The binder covered a patch of the growth inhibitor PemK, from Micromonosporaceae, where strands and neighbouring loops presented nonpolar side chains among several arginines. All structures and binding effects described here came from computational prediction, not laboratory measurement.

Target sequence: MRRGEVWTASRFGHDRKVVIVGHDAITRQRKAVLVVPISEVMPPGLVEPTVSDSEGTVLGVAQVPRVGEISKEGLKAHAGMLASTSVEKINMALRSTLDL

Starting binder: MSKEEEVRMLLERAAVAFKKDLKEAMFLVEQIFIIFFFATAEEAITLLKIFISGLKKIRGEVKSKKAKKIISDSIKEAKKFLKELIEEYKRNN

Predicted starting complex, target first:
């Protein structure tokens, strides 16, 4: 599990695509991982960028303000990697959301 | 704004949207499920009960067969979510 990976996360029988945004070393050491949910229906916004996978397929909108922690056991299926440009959009949105 | 206030606000918007813009209605329902996805089990149990009650009310107010179907499917998913949350809460307490 590494930063920029897209996973199908499941919690209480409800599934959602998420992208890992936590630092790789912290993710490795802990039972939980910091993720951003992806929406296929939300319009993009100032801190909610459209993101694509490394093959150019549009995945949806990353809801950066809803960044949260989920158990690693909840990550059920690896769904690929974000494009590097999409990771950078998330980085900028995180900085803005957190006033960094 | 508390999570309860946000869920109630989203339900009010969804009530309007289910009558005129099903894409917006589905987006609003999705946002409510995301709130539950990241909530604690205790928080989510309370909020899901509010959500299910609100959806049942909206279903009674809409005329569209398609809107009623989407709302019914959302209630079914919310009830499944609530069942799983109650079981997890019991295991941890």
């Amino acid at each position: 599990m590494r930063r920029g990976e897209v996973w199908t996360a499941s919690r209480f029988g409800h599934d959602r695509k998420v992208v890992i945004v936590g630092h790789d070393a912290i993710t490795r050491q802990r039972k939980a991982v910091l993720v951003v949910p992806i929406s296929e229906v939300m319009p993009p916004g100032l801190v909610e960028p459209t993101v694509s996978d490394s093959e150019g397929t549009v995945l949806g909108v990353a809801q950066v303000p809803r960044v949260g922690e989920i158990s690693k056991e909840g990550l059920k299926a690896h769904a690929g990697m974000l494009a590097s440009t999409s990771v950078e959009k998330i980085n900028m949105a995180l900085r803005s959301t957190l006033d960094l | 704004m508390s999570k309860e206030e946000e869920v109630r606000m989203l339900l009010e918007r969804a009530a309007v949207a289910f009558k005129k813009d099903l894409k917006e209605a589905m987006f609003l329902v999705e946002q409510i499920f995301i709130i539950f996805f990241f909530a604690t089990a205790e928080e989510a149990i309370t909020l899901l009960k509010i959500f299910i009650s609100g959806l049942k009310k909206i279903r009674g107010e809409v005329k569209s067969k398609k809107a009623k179907k989407i709302i019914s499917d959302s209630i079914k998913e919310a009830k499944k979510f609530l069942k799983e949350l109650i079981e997890e809460y019991k295991r941890n307490n």

The binder's second helix lay across the target's strands, near target Arg11, Arg16 and Arg66, while its fourth helix met the target from Phe12 to His14. Each variant was made from the running best, initially the starting binder, and its replacements were carried forward only if it ranked higher.

## Variant 1: positions 6 and 88

This variant had leucine in place of Glu6, which had formed a salt bridge with target Arg66, and phenylalanine in place of Glu88, which had rested against target Phe12. Together, the changes sharply decreased the binder's predicted affinity. No reliable binding arrangement emerged. Losing the charge pair may have mattered, but neither replacement was tried alone.

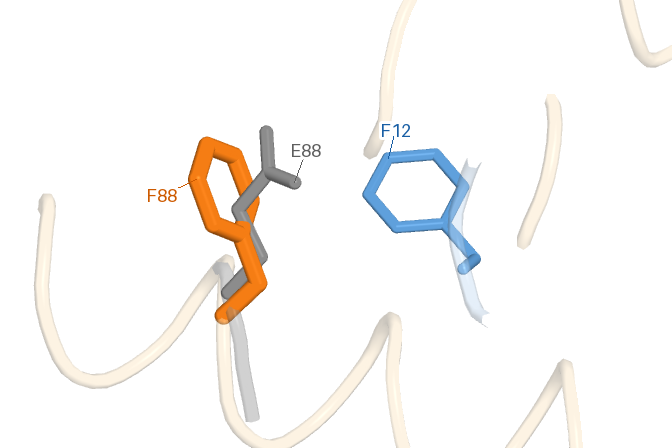
Phenylalanine (orange) in place of Glu88 (gray) is shown near target Phe12 (blue), with the variant laid onto the earlier pose. These views use one predicted model apiece and draw its polar contacts as dashes; the text goes by what most predictions agree on, which may be fewer bonds.

## Variant 2: positions 30 and 37

Asparagine stood in place of Glu30, and tyrosine in place of Phe37. The glutamate had paired with target Arg16, hydrogen-bonded to Ser39 and touched Val41, while the phenylalanine had nestled among target Ala9, Ser10, Arg11, His14, Arg16 and Ile70. The computed outcome was a greatly destabilized complex. The binder could not be placed with confidence. Either the lost charge or the added hydroxyl could have been responsible.

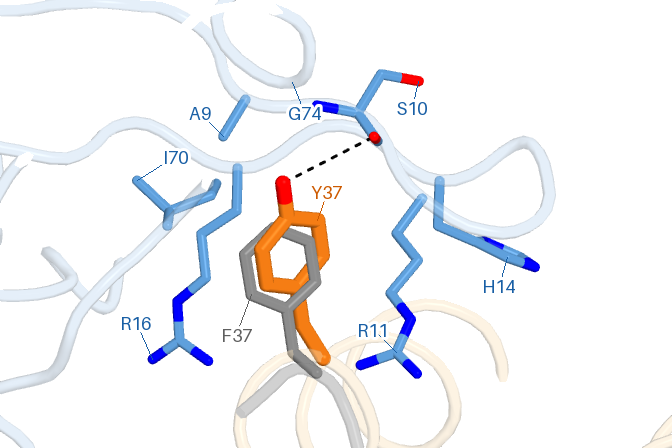
Tyrosine in place of Phe37 is shown with target Ala9, Arg11, His14, Arg16 and Ile70.

## Variant 3: position 37

Here tyrosine in place of Phe37, the ring lying on the target's strands, was the only replacement. Relative to the running best, it greatly weakened the modelled association. Again there was no trustworthy pose, so tyrosine sufficed to cause a large loss without the change at position 30. Its hydroxyl probably lacked either room or a hydrogen-bonding partner.

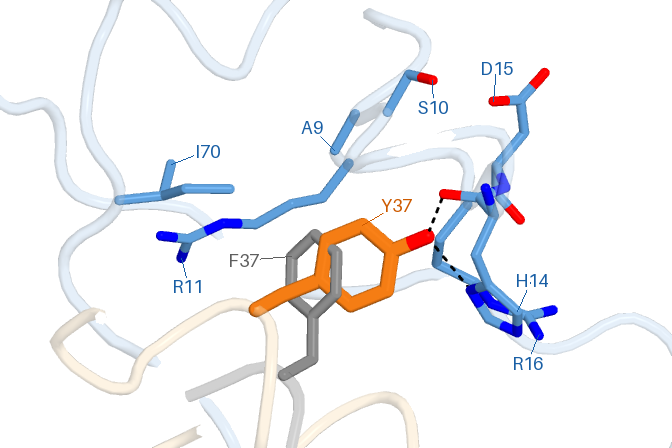
Tyrosine in place of Phe37 is shown with target Ala9 to Arg11, His14 to Arg16, and Ile70.

## Variant 4: position 85

Tryptophan went in place of Leu85, a fourth-helix residue that had leaned on target Phe12. This was expected to weaken binding. The tryptophan reached both Phe12 and Arg11 of the target, but binder Glu30 lost its packing against target Ser39. The bulky ring may have nudged the binder away from its fit elsewhere.

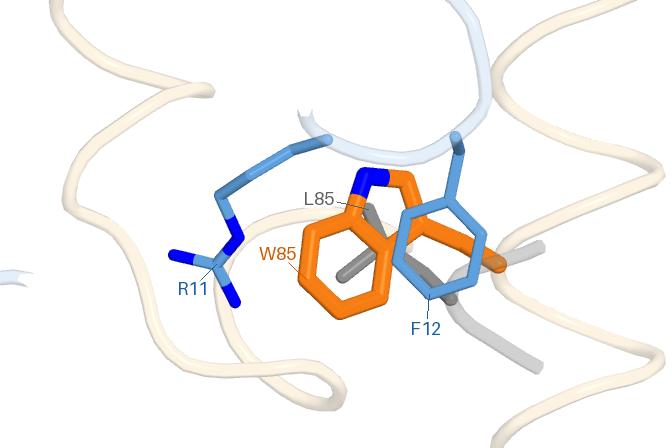
Tryptophan in place of Leu85 is shown beside target Arg11 and Phe12.

## Variant 5: positions 34 and 85

This variant combined tyrosine in place of Ile34, which had touched target Arg16 and Arg66, with methionine in place of Leu85, next to target Phe12. Predicted affinity, with the running best as reference, decreased.

Methionine kept the leucine's contact, while tyrosine lay along target His14 to Arg16 and hydrogen-bonded to the Asp15 backbone. The binder shifted, gaining contacts near its N-terminus but losing the salt bridge from its Glu30 to target Arg16. That trade was plausibly a poor one, though it could not be assigned to either replacement.

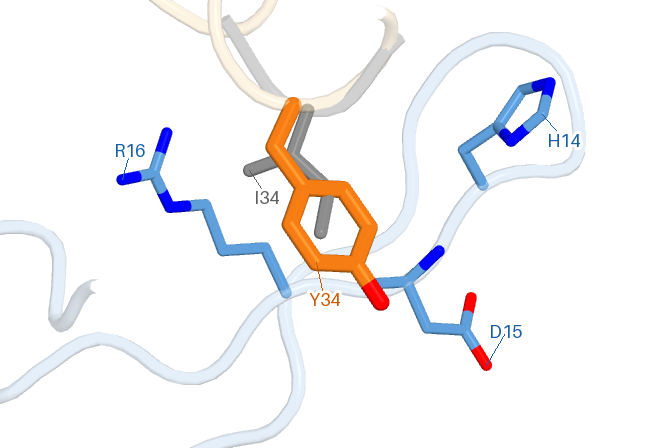
Tyrosine in place of Ile34 is shown with target His14, Asp15 and Arg16, with the old binder laid onto the new pose.

## Variant 6: position 27

Leucine was put in place of Phe27, whose ring had lain against target Met42. The prediction marked this as a likely major setback. It yielded no dependable structure of the complex, so contacts could not explain why this nonpolar exchange cost so much.

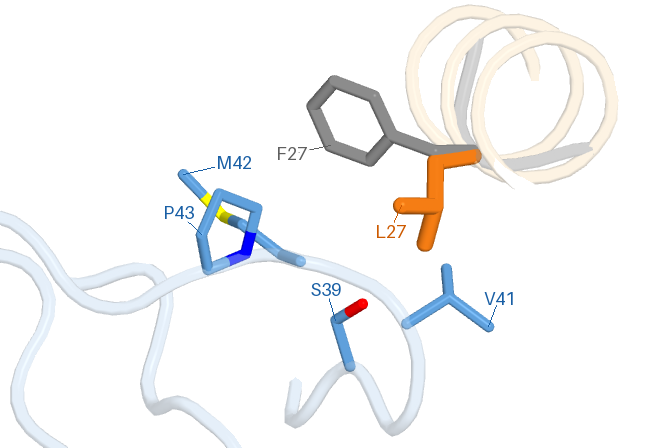
Leucine in place of Phe27 is shown near target Val41, Met42 and Pro43, with the variant laid onto the earlier pose.

## Variant 7: position 41

In the third helix, isoleucine stood in place of Ala41, which had only grazed target Arg11. The change decreased the binder's computed affinity. Isoleucine reached target Phe12, and target His14 gained packing from binder Glu77 while losing it from binder Phe37. The added bulk may have disturbed how this stretch of the target sat between the helices.

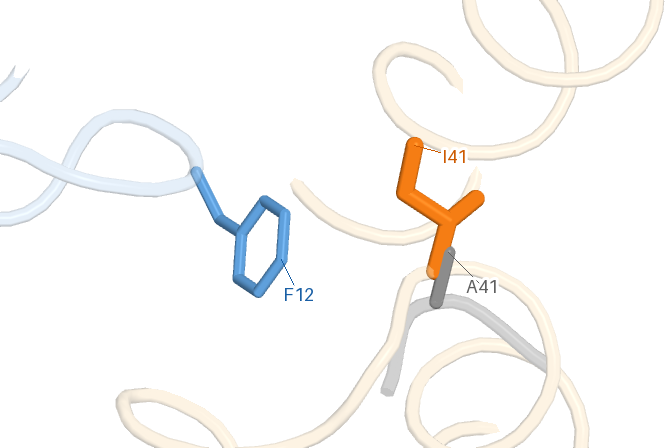
Isoleucine in place of Ala41 is shown beside target Phe12.

## Variant 8: positions 34 and 88

Serine went in place of Ile34, a neighbour of target Arg16 and Arg66, and tryptophan in place of Glu88, a neighbour of target Phe12. The modelled outcome was a less stable complex.

Serine hydrogen-bonded to target Arg16, but tryptophan found no lasting partner. As in variant 5, the binder moved and its Glu30 lost the salt bridge. This repetition suggested that Ile34 helped seat the helix, although both variants carried a second replacement.

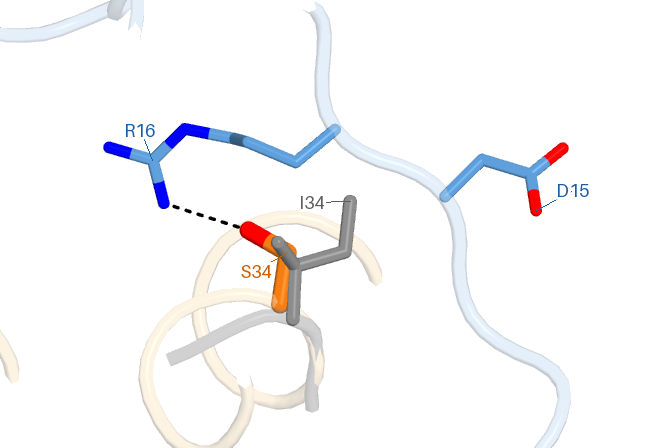
Serine in place of Ile34 is shown with target Asp15 and Arg16, with the old binder laid onto the new pose.

## Variant 9: position 27

Alanine in place of Phe27 removed the ring that had met target Met42. Relative to the running best, it strengthened the predicted association, and it was carried forward.

Alanine still touched target Met42, now joined by binder Glu30. Binder Ile35 reached target Arg66 and binder Ala41 reached target Phe12, though some contacts lapsed, including binder Gln31's hydrogen bond to target Gln63. The helix may have settled differently, but size alone was no explanation, since the intermediate leucine had fared far worse than either.

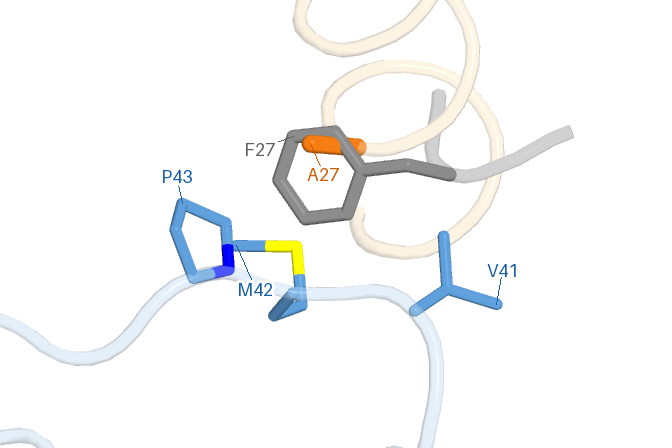
Alanine in place of Phe27 is shown near target Val41, Met42 and Pro43.

## Variant 10: positions 31 and 37

This variant had phenylalanine in place of Gln31, which had hydrogen-bonded to target Arg66, and serine in place of Phe37, which had covered target Ala9 to Arg11 and Arg16. The pair was expected to weaken binding severely. The binder's placement became uncertain, perhaps because a polar bond and a broad nonpolar contact were removed at once.

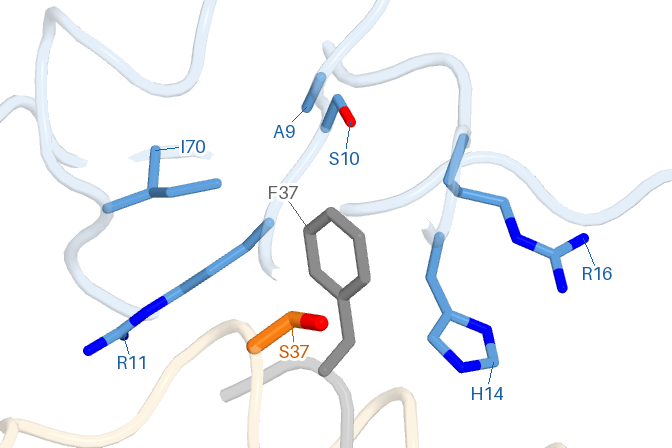
Serine in place of Phe37 is shown with target Ala9, Arg11, His14, Arg16 and Ile70.

## Variant 11: positions 30 and 84

Aspartate stood in place of Glu30, which had engaged target Arg16, Ser39, Val41 and Met42, and asparagine in place of Glu84, which had merely brushed target Phe12 and Gly13. Computed affinity increased over the running best, and both replacements were kept.

Aspartate preserved the salt bridge to target Arg16 and the hydrogen bond to Ser39, while asparagine hydrogen-bonded to the backbone of target Phe12. Binder Phe33 also regained contact with target His14. Shorter side chains give up less freedom when they bond, which may have helped at either position.

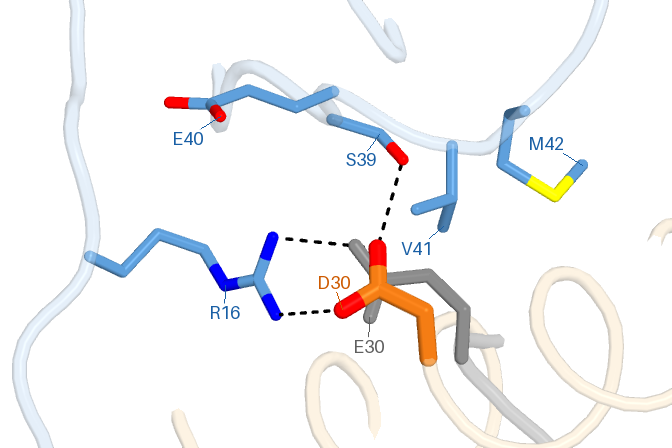
Aspartate in place of Glu30 is shown with target Arg16, Ser39, Val41 and Met42.

## Variant 12: positions 37 and 85

Methionine went in place of Phe37, which had contacted target Ala9 to Arg11, His14 and Arg16, and alanine in place of Leu85, beside target Phe12. By prediction this was likely an improvement, and both were carried forward.

Methionine lay against target Ala9, Arg11 and His14. Alanine still touched target Phe12, as binder Ala44 now did. A flexible nonpolar chain may have suited the strands, or a smaller neighbour may have given the target's ring room; the effects were not separated.

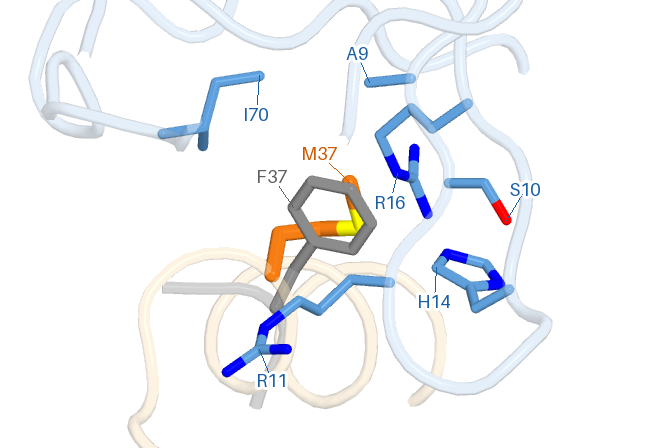
Methionine in place of Phe37 is shown with target Ala9, Arg11, His14, Arg16 and Ile70.

## Variant 13: position 27

Isoleucine was put in place of Ala27, which had touched target Met42. The change did not appreciably alter predicted affinity, so alanine stayed. Isoleucine reached target Val41 as well as Met42, but binder Gln31 lost its hydrogen bonds and binder Ile35 left target Arg66. The gains and losses may have cancelled.

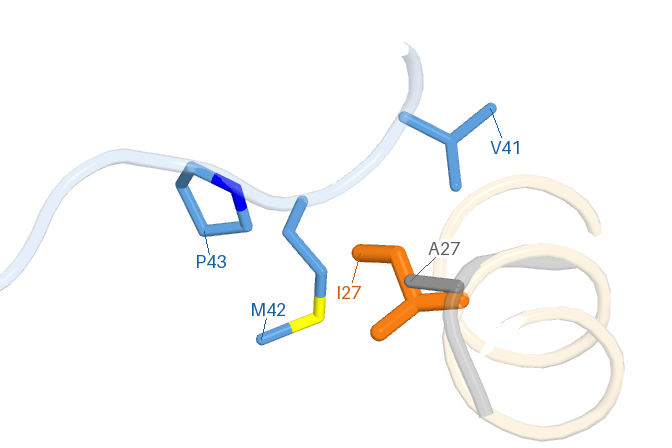
Isoleucine in place of Ala27 is shown near target Val41, Met42 and Pro43.

## Variant 14: position 85

Valine stood in place of Ala85, which had rested on target Phe12. The computed outcome was a destabilized complex. Valine kept that contact, but binder Ala44 lost its own, and binder Glu88 traded a salt bridge with target Arg11 for packing against Phe12. Despite new hydrogen bonds elsewhere, extra bulk seemed unwelcome here, as with tryptophan. Valine also suits a helix less well than alanine.

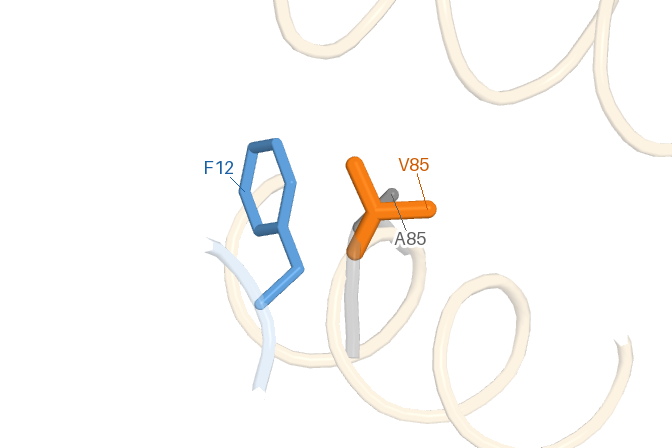
Valine in place of Ala85 is shown beside target Phe12.

## Variant 15: position 30

This variant had phenylalanine in place of Asp30, which had bonded to target Arg16 and Ser39 and touched Val41. Relative to the running best, it greatly weakened the modelled association. The ring retained only the contact with target Val41, and binder Gln31 and Ile35 lost their links to target Arg66. Nonpolar packing apparently could not stand in for the carboxylate's salt bridge and hydrogen bond.

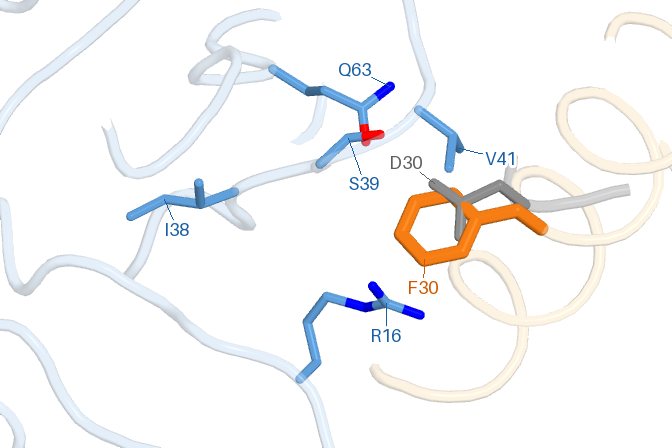
Phenylalanine in place of Asp30 is shown with target Arg16, Ser39, Val41 and Gln63.

## Variant 16: position 81

Methionine went in place of Phe81, which had spanned target Phe12, Gly13 and His14. It was expected to improve binding and was kept. Methionine still touched target Phe12 and His14. Binder Glu77 now packed against and hydrogen-bonded to that histidine, while binder Met37 exchanged it for target Arg16. The more pliable side chain perhaps let its neighbours fit better.

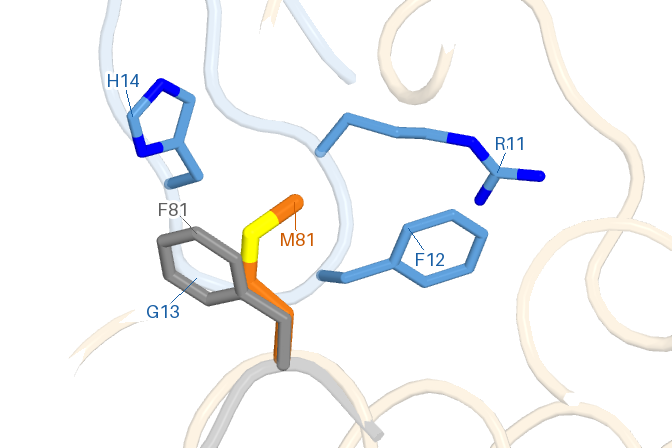
Methionine in place of Phe81 is shown with target Arg11, Phe12, Gly13 and His14.

## Variant 17: positions 31 and 84

Glutamate stood in place of Gln31, which had touched target Met42 and hydrogen-bonded to Arg66, and methionine in place of Asn84, which had bonded to the backbone of target Phe12. Predicted affinity was roughly maintained, and neither replacement was kept. Glutamate formed a salt bridge with target Arg66, while methionine lay on target Phe12 and Gly13 without the backbone bond. The effects may have offset each other, or both may have been small.

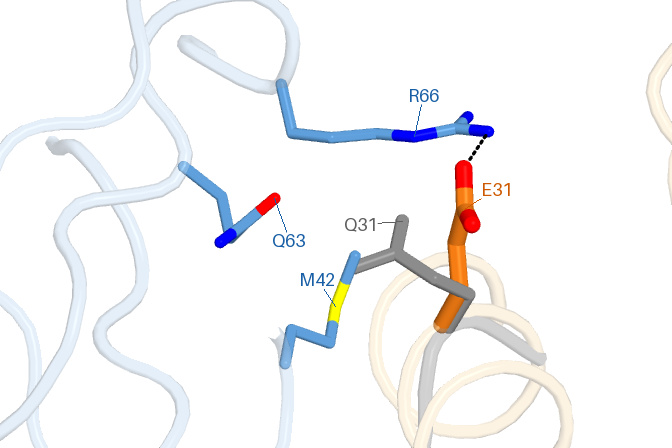
Glutamate in place of Gln31 is shown with target Met42, Gln63 and Arg66.

## What the predictions favored

Variant 16 was the overall best and ranked far above the start, carrying Ala27, Asp30, Met37, Met81, Asn84 and Ala85.

Final binder: MSKEEEVRMLLERAAVAFKKDLKEAMALVDQIFIIFMFATAEEAITLLKIFISGLKKIRGEVKSKKAKKIISDSIKEAKKMLKNAIEEYKRNN

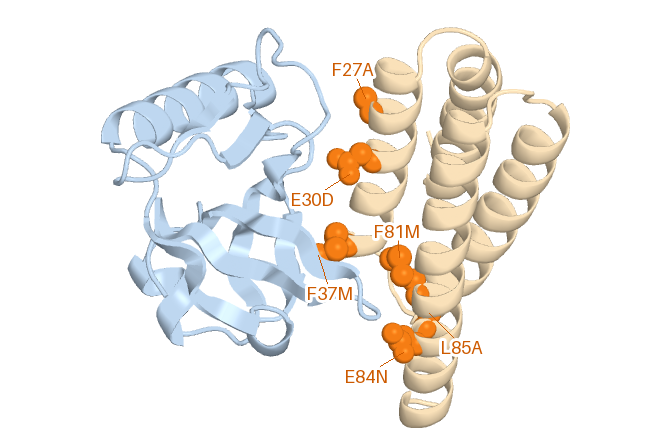
The whole final complex is shown with the target pale blue, the binder pale orange and the side chains that differ from the start as orange spheres.

Along the binder's second helix, the predictions favored an acid at position 30 facing target Arg16 and Ser39, and nonpolar side chains at 34 and 37 over the strands. Binder Phe38, never varied, extended that packing toward target Val35, Pro37 and Ile70. Target Arg66 was met by binder Glu6 and a polar residue at 31. Position 27 accepted alanine or isoleucine against target Met42 but, for unexplained reasons, not leucine.

Around target Phe12 to His14, the favored binder had a flexible methionine at 81, an asparagine at 84 that could bond to the backbone, and a small alanine at 85. The predictions argued against tyrosine at 37, a ring in place of the acid at 30, and added bulk at 41 or 85. Less directly, they also argued against replacing Ile34, since both variants that did so shifted the binder and lost its salt bridge to target Arg16.